The target is a DUF2007 domain-containing protein from Bacillota.

Target sequence: MAEEWTILMEAANDIEADIICGFLEDKGIPARKADSSPYSGAMRIIGGSAVEVQVLVPHSFLKQAEKVIRDFNKPGKGS

Starting nanobody, numbered sequentially rather than by an antibody scheme: QVQLQESGGGLVQSGGSLRLSCAASRNISELFFIGWYRQAPGNQRELVASILGNGNIDYVDSVKGRFTISRDIAENTVYLQMNSLNPEDTAVYYCKGTRFRDGRTYHYWGKGTQVTVSS

Predicted complex (target, then binder):
Amino acid sequence: MAEEWTILMEAANDIEADIICGFLEDKGIPARKADSSPYSGAMRIIGGSAVEVQVLVPHSFLKQAEKVIRDFNKPGKGS
Amino acid sequence: QVQLQESGGGLVQSGGSLRLSCAASRNISELFFIGWYRQAPGNQRELVASILGNGNIDYVDSVKGRFTISRDIAENTVYLQMNSLNPEDTAVYYCKGTRFRDGRTYHYWGKGTQVTVSS
């Protein structure tokens, strides 16, 4: 079965995306940055450089990834 | 919506120190990423320091050991302590926050504060 990668969130730039990916991988979640989107290229034409970088996770990890980003304040304690 | 406003910039001599503040209008604990960026004339805006919601901190190599990012959740404020400043640190410094909620990403930028380091 092919593993589908889906967009989790968008970083403002490549460096922020690397930091986010590192955070996810530290939590055991595979992460990738996406190539520039076609609409990012159009924005460069209109108003200069406006580069968003997509952060992708495998579809099977999407809910886990969203949870760790929302719940980052508490280390492992059940509520 | 989160509004960010920087303060604490100014003119300082080489070797000096400044502390920048970034006041948030509300709920800094909802920002999973908070960063300080800077942009010198003729250059691209670059990340200087960041703090994640879990407390993880990253610095660009050129400021390690000189700059310290911190936050005070009760005051909804993020700080950048800048020590041992040199003229190459001269830039407009921006506070940036990232919020993730309901599968959506929100980016918030402050208006910037000028830091000028004289030789």

Every structure and every effect on binding described here comes from computation rather than experiment.

The mutant L52T/G53D comes out far behind the starting design in the prediction, so the start remains the template, the best design so far. In CDR2, L52 rests against the target's I19 and F23, while G53 grazes its F72 and N73. The mutant cannot be placed reliably on the target. Shortening the leucine and bringing a charge near an aromatic ring could each disfavor this hydrophobic patch.

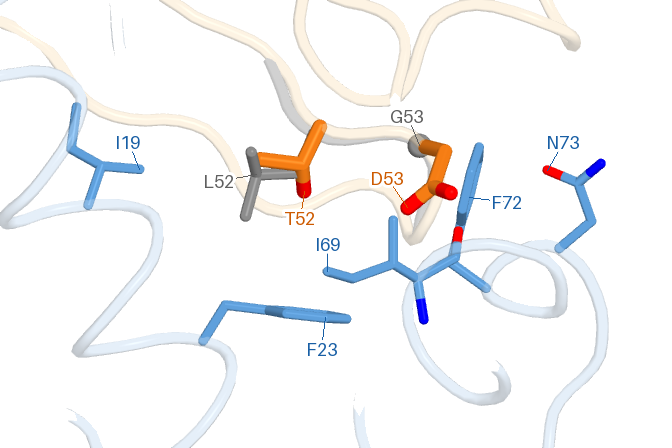
L52T/G53D is laid onto the template's pose near target I19, F23, F72 and N73, with old side chains in gray, new ones in orange and target residues in blue. Dashes in these pictures mark polar contacts in a single prediction; a bond that most other predictions lack is treated as absent in the text.

L31V, in CDR1, comes out about level with the template and is not kept. Leucine and valine both only brush the target's F72, so the shorter side chain probably has little to lose.

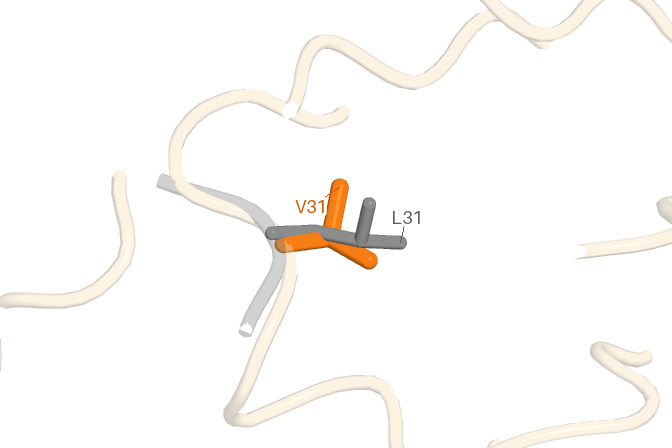
L31V is shown with no target residue near enough to be drawn.

E30L/F100Y comes out ahead in the prediction and becomes the template. Position 30, in CDR1, makes no lasting contact with either side chain. In CDR3, Y100 keeps the phenylalanine's packing against target L8, M9, E66 and I69 and adds a hydrogen bond to E66. A ring bearing a hydroxyl plausibly suits this hydrophobic site with an acidic edge, although the gain cannot be assigned to either edit alone.

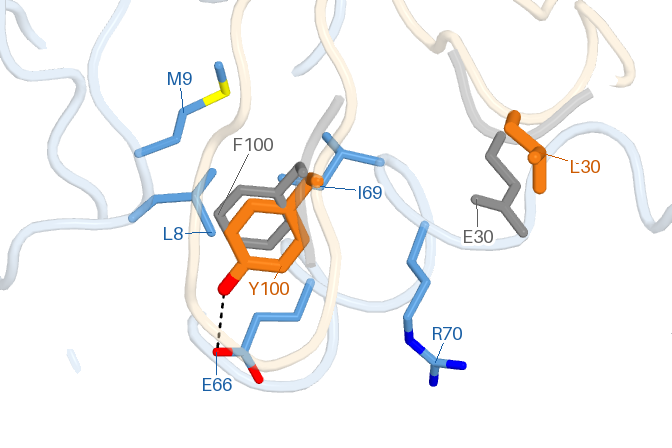
E30L/F100Y is shown with target L8, M9, E66 and I69.

The CDR1 mutant N27V/S29N/F33H falls far behind, with no dependable binding mode. In the template, N27 has no stable partner, S29 skims target F72 and N73, and F33 lies against the target's helix at E16 and I19. The more polar ring at 33 alters the closest contact, but the other edits might also reshape the loop.

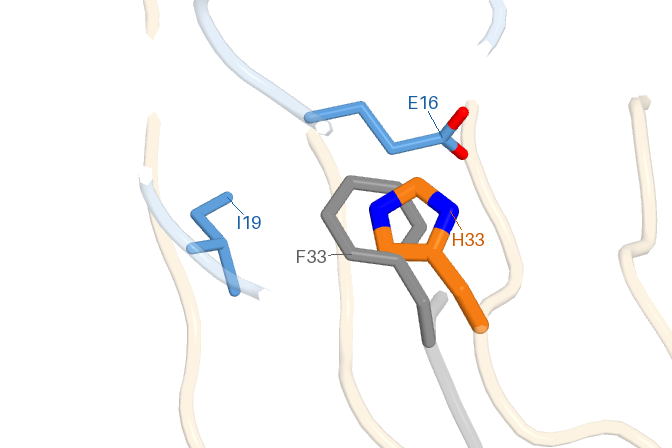
F33H is shown beside target E16 and I19.

S29N/F32M/T98K also comes out far behind, and its position on the target is uncertain. Beyond changing the peripheral S29, it removes the F32 ring from target I20, F23, I69 and F72 and replaces T98, a CDR3 residue hydrogen-bonded to target E16. Methionine may cover the hydrophobic surface less well, and lysine may be too long despite its complementary charge.

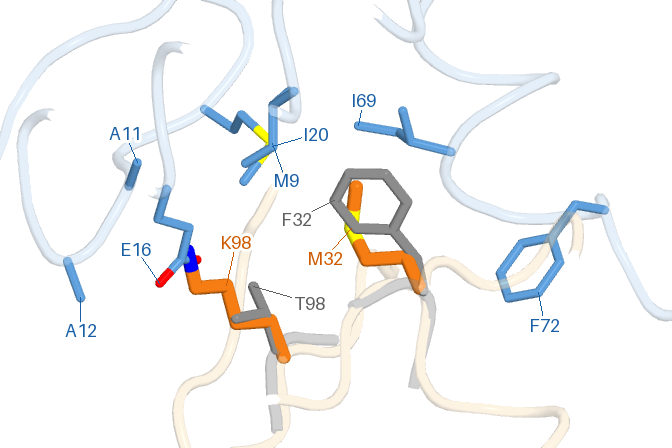
F32M and T98K are laid onto the template's pose near target E16, I20, I69 and F72.

With S50T, in CDR2, the design comes out behind. Both side chains make only glancing contact with target I19, but elsewhere the binder's N54 loses its packing against target F23 and its T98 loses the hydrogen bond to target E16. The added methyl group therefore seems to act indirectly, perhaps by changing how the binder sits.

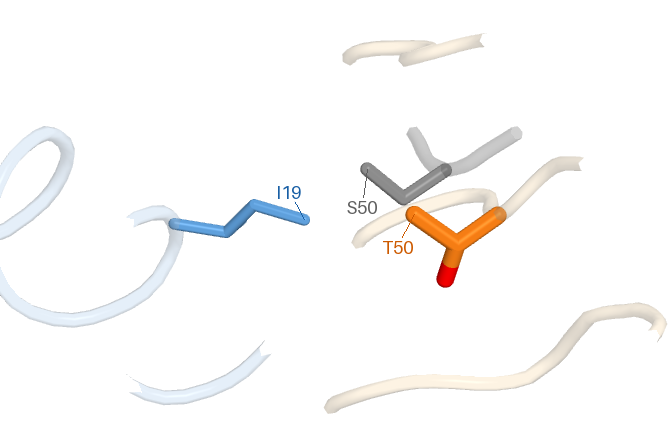
S50T is shown next to target I19.

The prediction puts N27L/Y100F/T105I far behind and yields no trustworthy complex. Y100F removes the hydroxyl that bonds to target E66, while T105I replaces a CDR3 residue that touches target M9 and hydrogen-bonds to the backbone of E10. Since the starting design accommodates F100 and N27 has no regular contact, suspicion falls mainly on T105I, without proof.

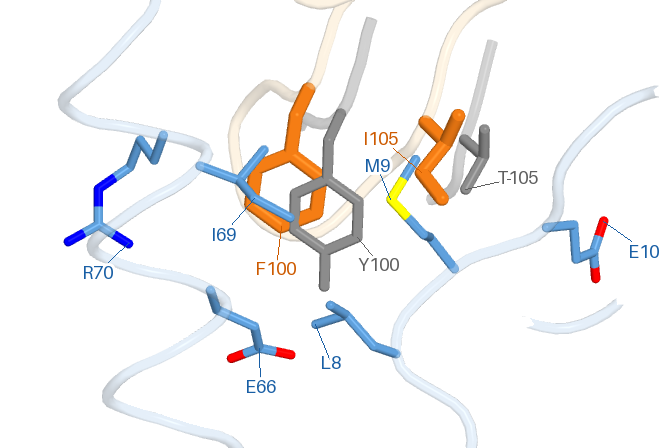
Y100F and T105I are shown with target L8, M9, E10, E66 and I69.

T105Q alone comes out far behind as well. The binder no longer finds a reliable placement, even though glutamine can form hydrogen bonds. Polarity is apparently insufficient: threonine's short, branched shape probably lets it meet both target M9 and the E10 backbone at the necessary distance.

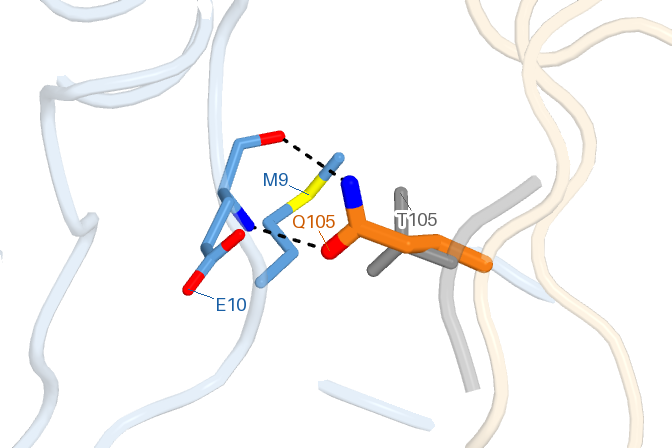
T105Q is shown beside target M9 and E10.

N56D, in CDR2, finishes roughly even with the template and is not adopted. N56 scarcely reaches target D26, and the aspartate puts a like charge close to it. Any repulsion appears to cost little, perhaps because water screens it at the rim of the interface.

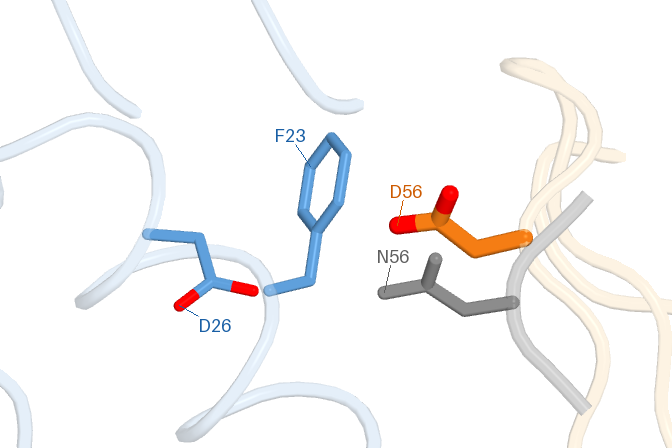
N56D is shown near target F23 and D26.

S29L/F33T/H107T lands far behind in the prediction, without a credible bound arrangement. S29 is marginal, but F33 covers target E16 and I19, and H107 in CDR3 hydrogen-bonds to the target's E10 backbone while lying against A11 and A12. Exchanging both rings for threonines may leave these contacts out of reach.

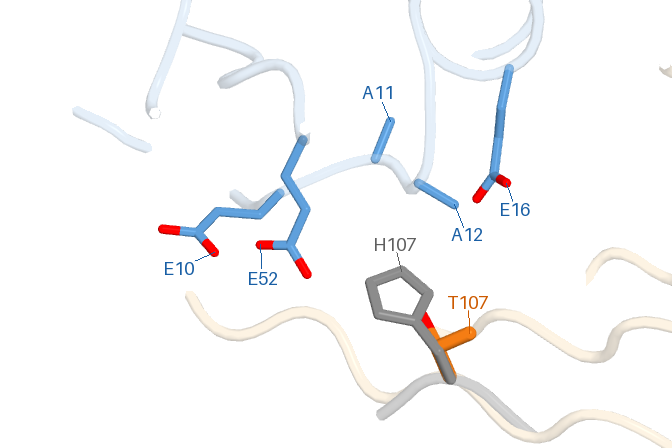
H107T is laid onto the template's pose near target E10, A11 and A12.

F33Y/G53A/K96R comes out far behind, and no convincing complex emerges. Each edit is conservative but adds bulk: at F33 against target E16 and I19, at G53 near target F72 and N73, and at K96, the CDR3 residue that forms a salt bridge with target E16. Crowding around that glutamate is one possible cause.

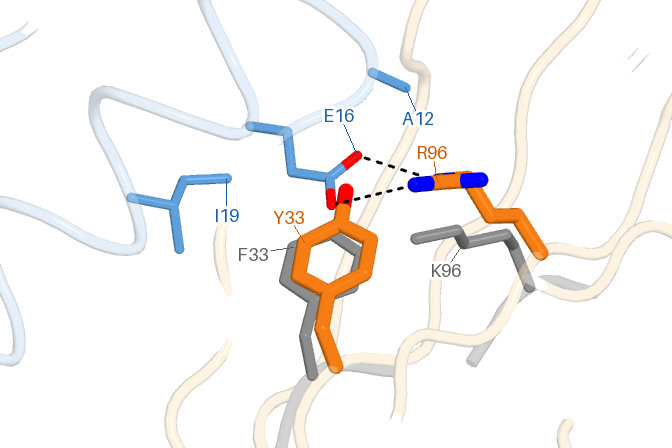
F33Y and K96R are shown with target A12, E16 and I19.

F33E/S50Y likewise ends far behind, with its binding mode unresolved. Glutamate at 33 would bring a negative charge toward target E16, and tyrosine at 50 would place a large ring where serine just reaches target I19. Repulsion, crowding or both could be responsible.

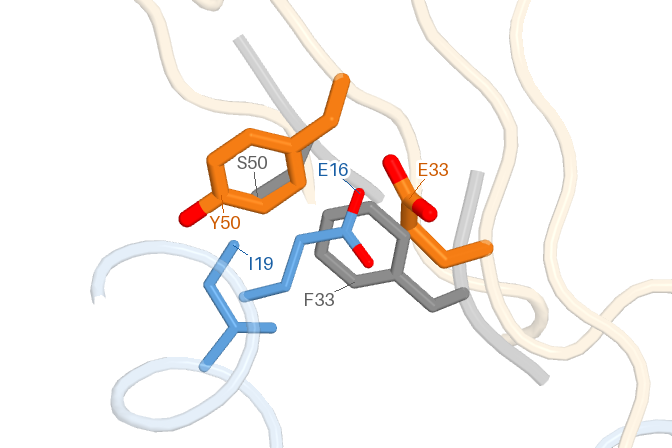
F33E/S50Y is shown beside target E16 and I19.

For G53Y/Y100L, the prediction is again far behind the template. Y53 gains packing against target F23 and F72, while the binder's N54 loses F23. L100 retains target M9 and I69 and makes a backbone hydrogen bond to N73, but gives up L8 and E66, including the hydrogen bond to the latter. The new contacts seemingly fail to repay these losses, though the edits are not separated.

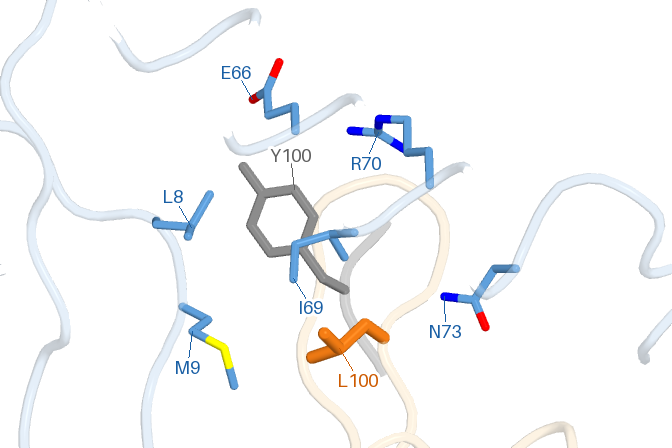
Y100L is shown with target L8, M9, E66, I69 and N73.

F33S comes out ahead in the prediction and is carried forward with E30L/F100Y. Where phenylalanine lies against target E16 and I19, serine hydrogen-bonds to E16, and the binder shifts. Its F32 now reaches E16, while framework residues meet target A50, Y37 by packing and R45 by a hydrogen bond between backbones. In exchange, the binder's F32 and L52 leave target F23, and Y37 loses its bond to E16. A very small, uncharged hydrogen-bond donor may permit a seating that the larger replacements do not, although those all come with other edits.

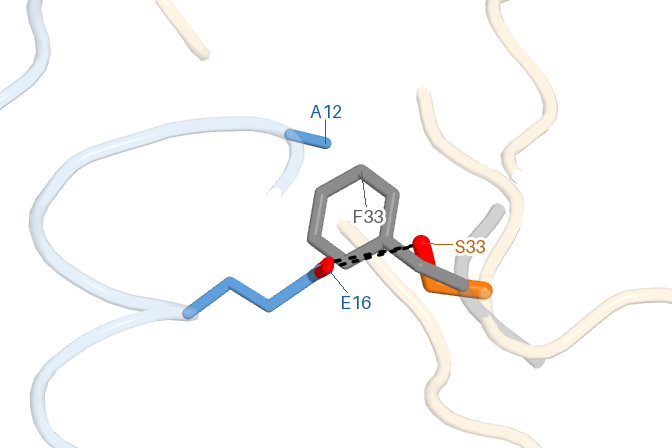
F33S is shown near target A12 and E16, with the earlier binder laid onto the mutant's pose.

Against this new template, L52T/Y100F comes out far behind and cannot be positioned with confidence. In the shifted complex, L52 contacts target I19 and F72, and Y100 contacts target M9 and I69 without the E66 hydrogen bond. With that bond already absent, and both mutants containing L52T faring badly, the lost leucine packing is the likelier cause.

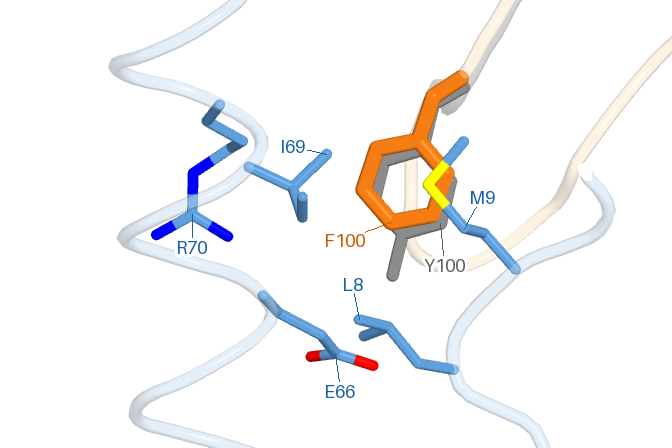
Y100F is shown with target L8, M9, E66 and I69.

The CDR1 pair L30Y/F32V comes out behind. Position 30 only grazes target N73 before and after. F32, however, spans target M9, E16, I20, I69 and F72, of which valine keeps only F72. The binder's Y100 regains target L8 and E66, but this apparently cannot make up for the missing ring.

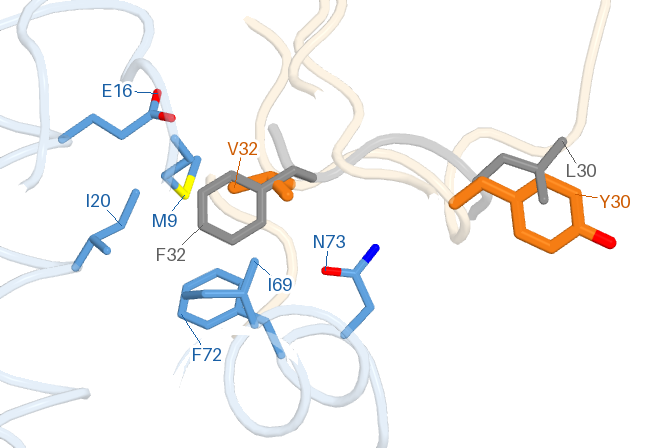
L30Y/F32V is shown with target M9, E16, I20, I69, F72 and N73.

H107M leaves the design far behind in the prediction. Methionine preserves the histidine's packing against target E10 and E52 but loses the hydrogen bond to E10, and the binder's F32 loses contact with target E16. This acidic patch seems to need a polar partner as well as a side chain that fills the space.

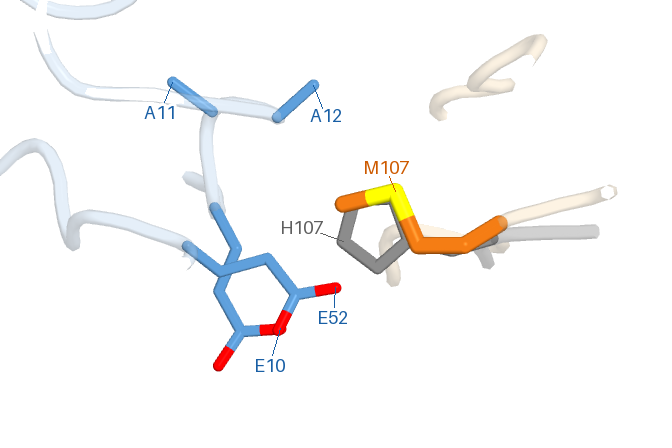
H107M is shown near target E10, A11, A12 and E52.

G53T/D58Y/G103M comes out ahead, and all three edits enter the template. T53 settles against target F72 and N73, which glycine hardly reaches. Also in CDR2, D58 contacts only target I15, whereas Y58 lies along I15, E16 and I19 and hydrogen-bonds to N13 and E16. In CDR3, M103 rests on target L62 and E66, replacing glycine's faint contact with L8 and E66. The binder's Y100 also gains packing on target L8 and a hydrogen bond to its backbone, while the binder's L31 loses a backbone bond to target N73. Fuller packing and one less negative charge near E16 plausibly help, but the credit belongs to the set.

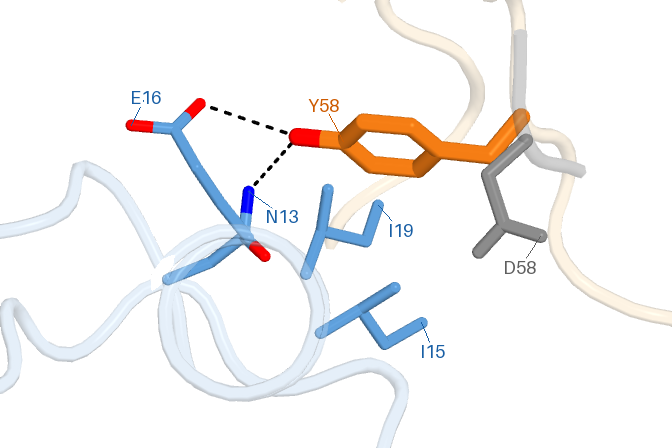
D58Y is shown with target N13, I15, E16 and I19.

S33T/N54R falls far behind in the prediction and is discarded. T33 keeps the hydrogen bond to target E16 and adds packing there, while R54 touches target F72 as asparagine does. The binder's S50 gains a bond to E16, but its F32 trades target E16 for N73, Y58 leaves target I19, and K96 loses its bond to the target's A12 backbone. Extra bulk at 33 may unsettle its neighbors, though the contacts do not clearly explain so large a drop.

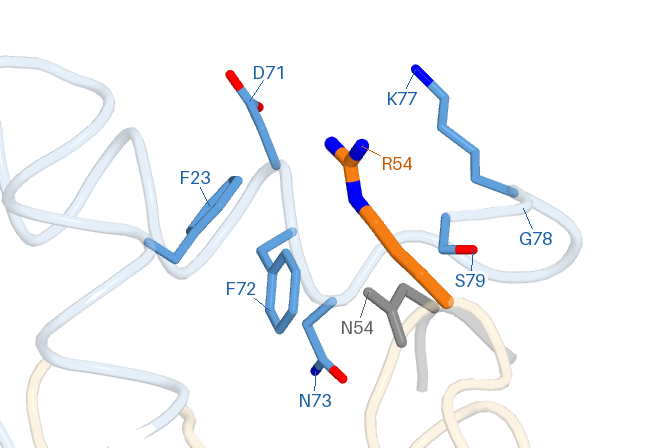
N54R is shown near target F23, D71, F72 and N73.

The best design overall carries E30L/F33S/G53T/D58Y/F100Y/G103M. It comes out far ahead of the start in the prediction, and its interface is modelled with moderate confidence.

Final sequence: QVQLQESGGGLVQSGGSLRLSCAASRNISLLFSIGWYRQAPGNQRELVASILTNGNIYYVDSVKGRFTISRDIAENTVYLQMNSLNPEDTAVYYCKGTRYRDMRTYHYWGKGTQVTVSS

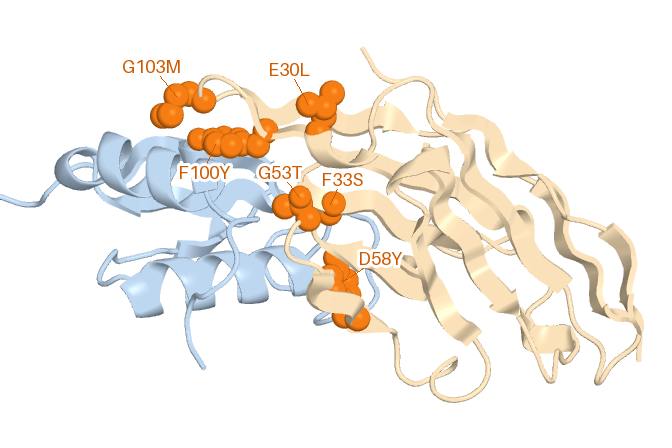
The whole final complex is shown with the target in pale blue, the binder in pale orange and the side chains that differ from the start as orange spheres.

The predictions favor a binder that covers the target's hydrophobic surface while giving its glutamates polar partners. Phenylalanine at binder position 32 spans target M9, I20, I69 and F72, and tyrosine at 100 covers L8, M9, E66 and I69. Leucine at 52 and threonine at 53 meet target F72, and methionine at 103 extends the contact to L62. Around target E16, the favored arrangement is a small serine at 33 with a tyrosine at 58 that both packs and hydrogen-bonds, although 53, 58 and 103 are supported only as a group. Along target E10 and E52, the predictions favor keeping the binder's T105 and H107 as hydrogen-bonding residues, with its K96 forming a salt bridge to E52. Framework residues Y37, R45 and L47 complete the interface at target N13, G48 and A50.

Single edits argue against a long glutamine at 105, a nonpolar methionine at 107 and even an added methyl group at 50. With less certainty, the combined edits argue against shrinking the hydrophobic residues at 32 and 52, removing the ring at 100, and placing negative charge or extra bulk at 33 beside the target's E16.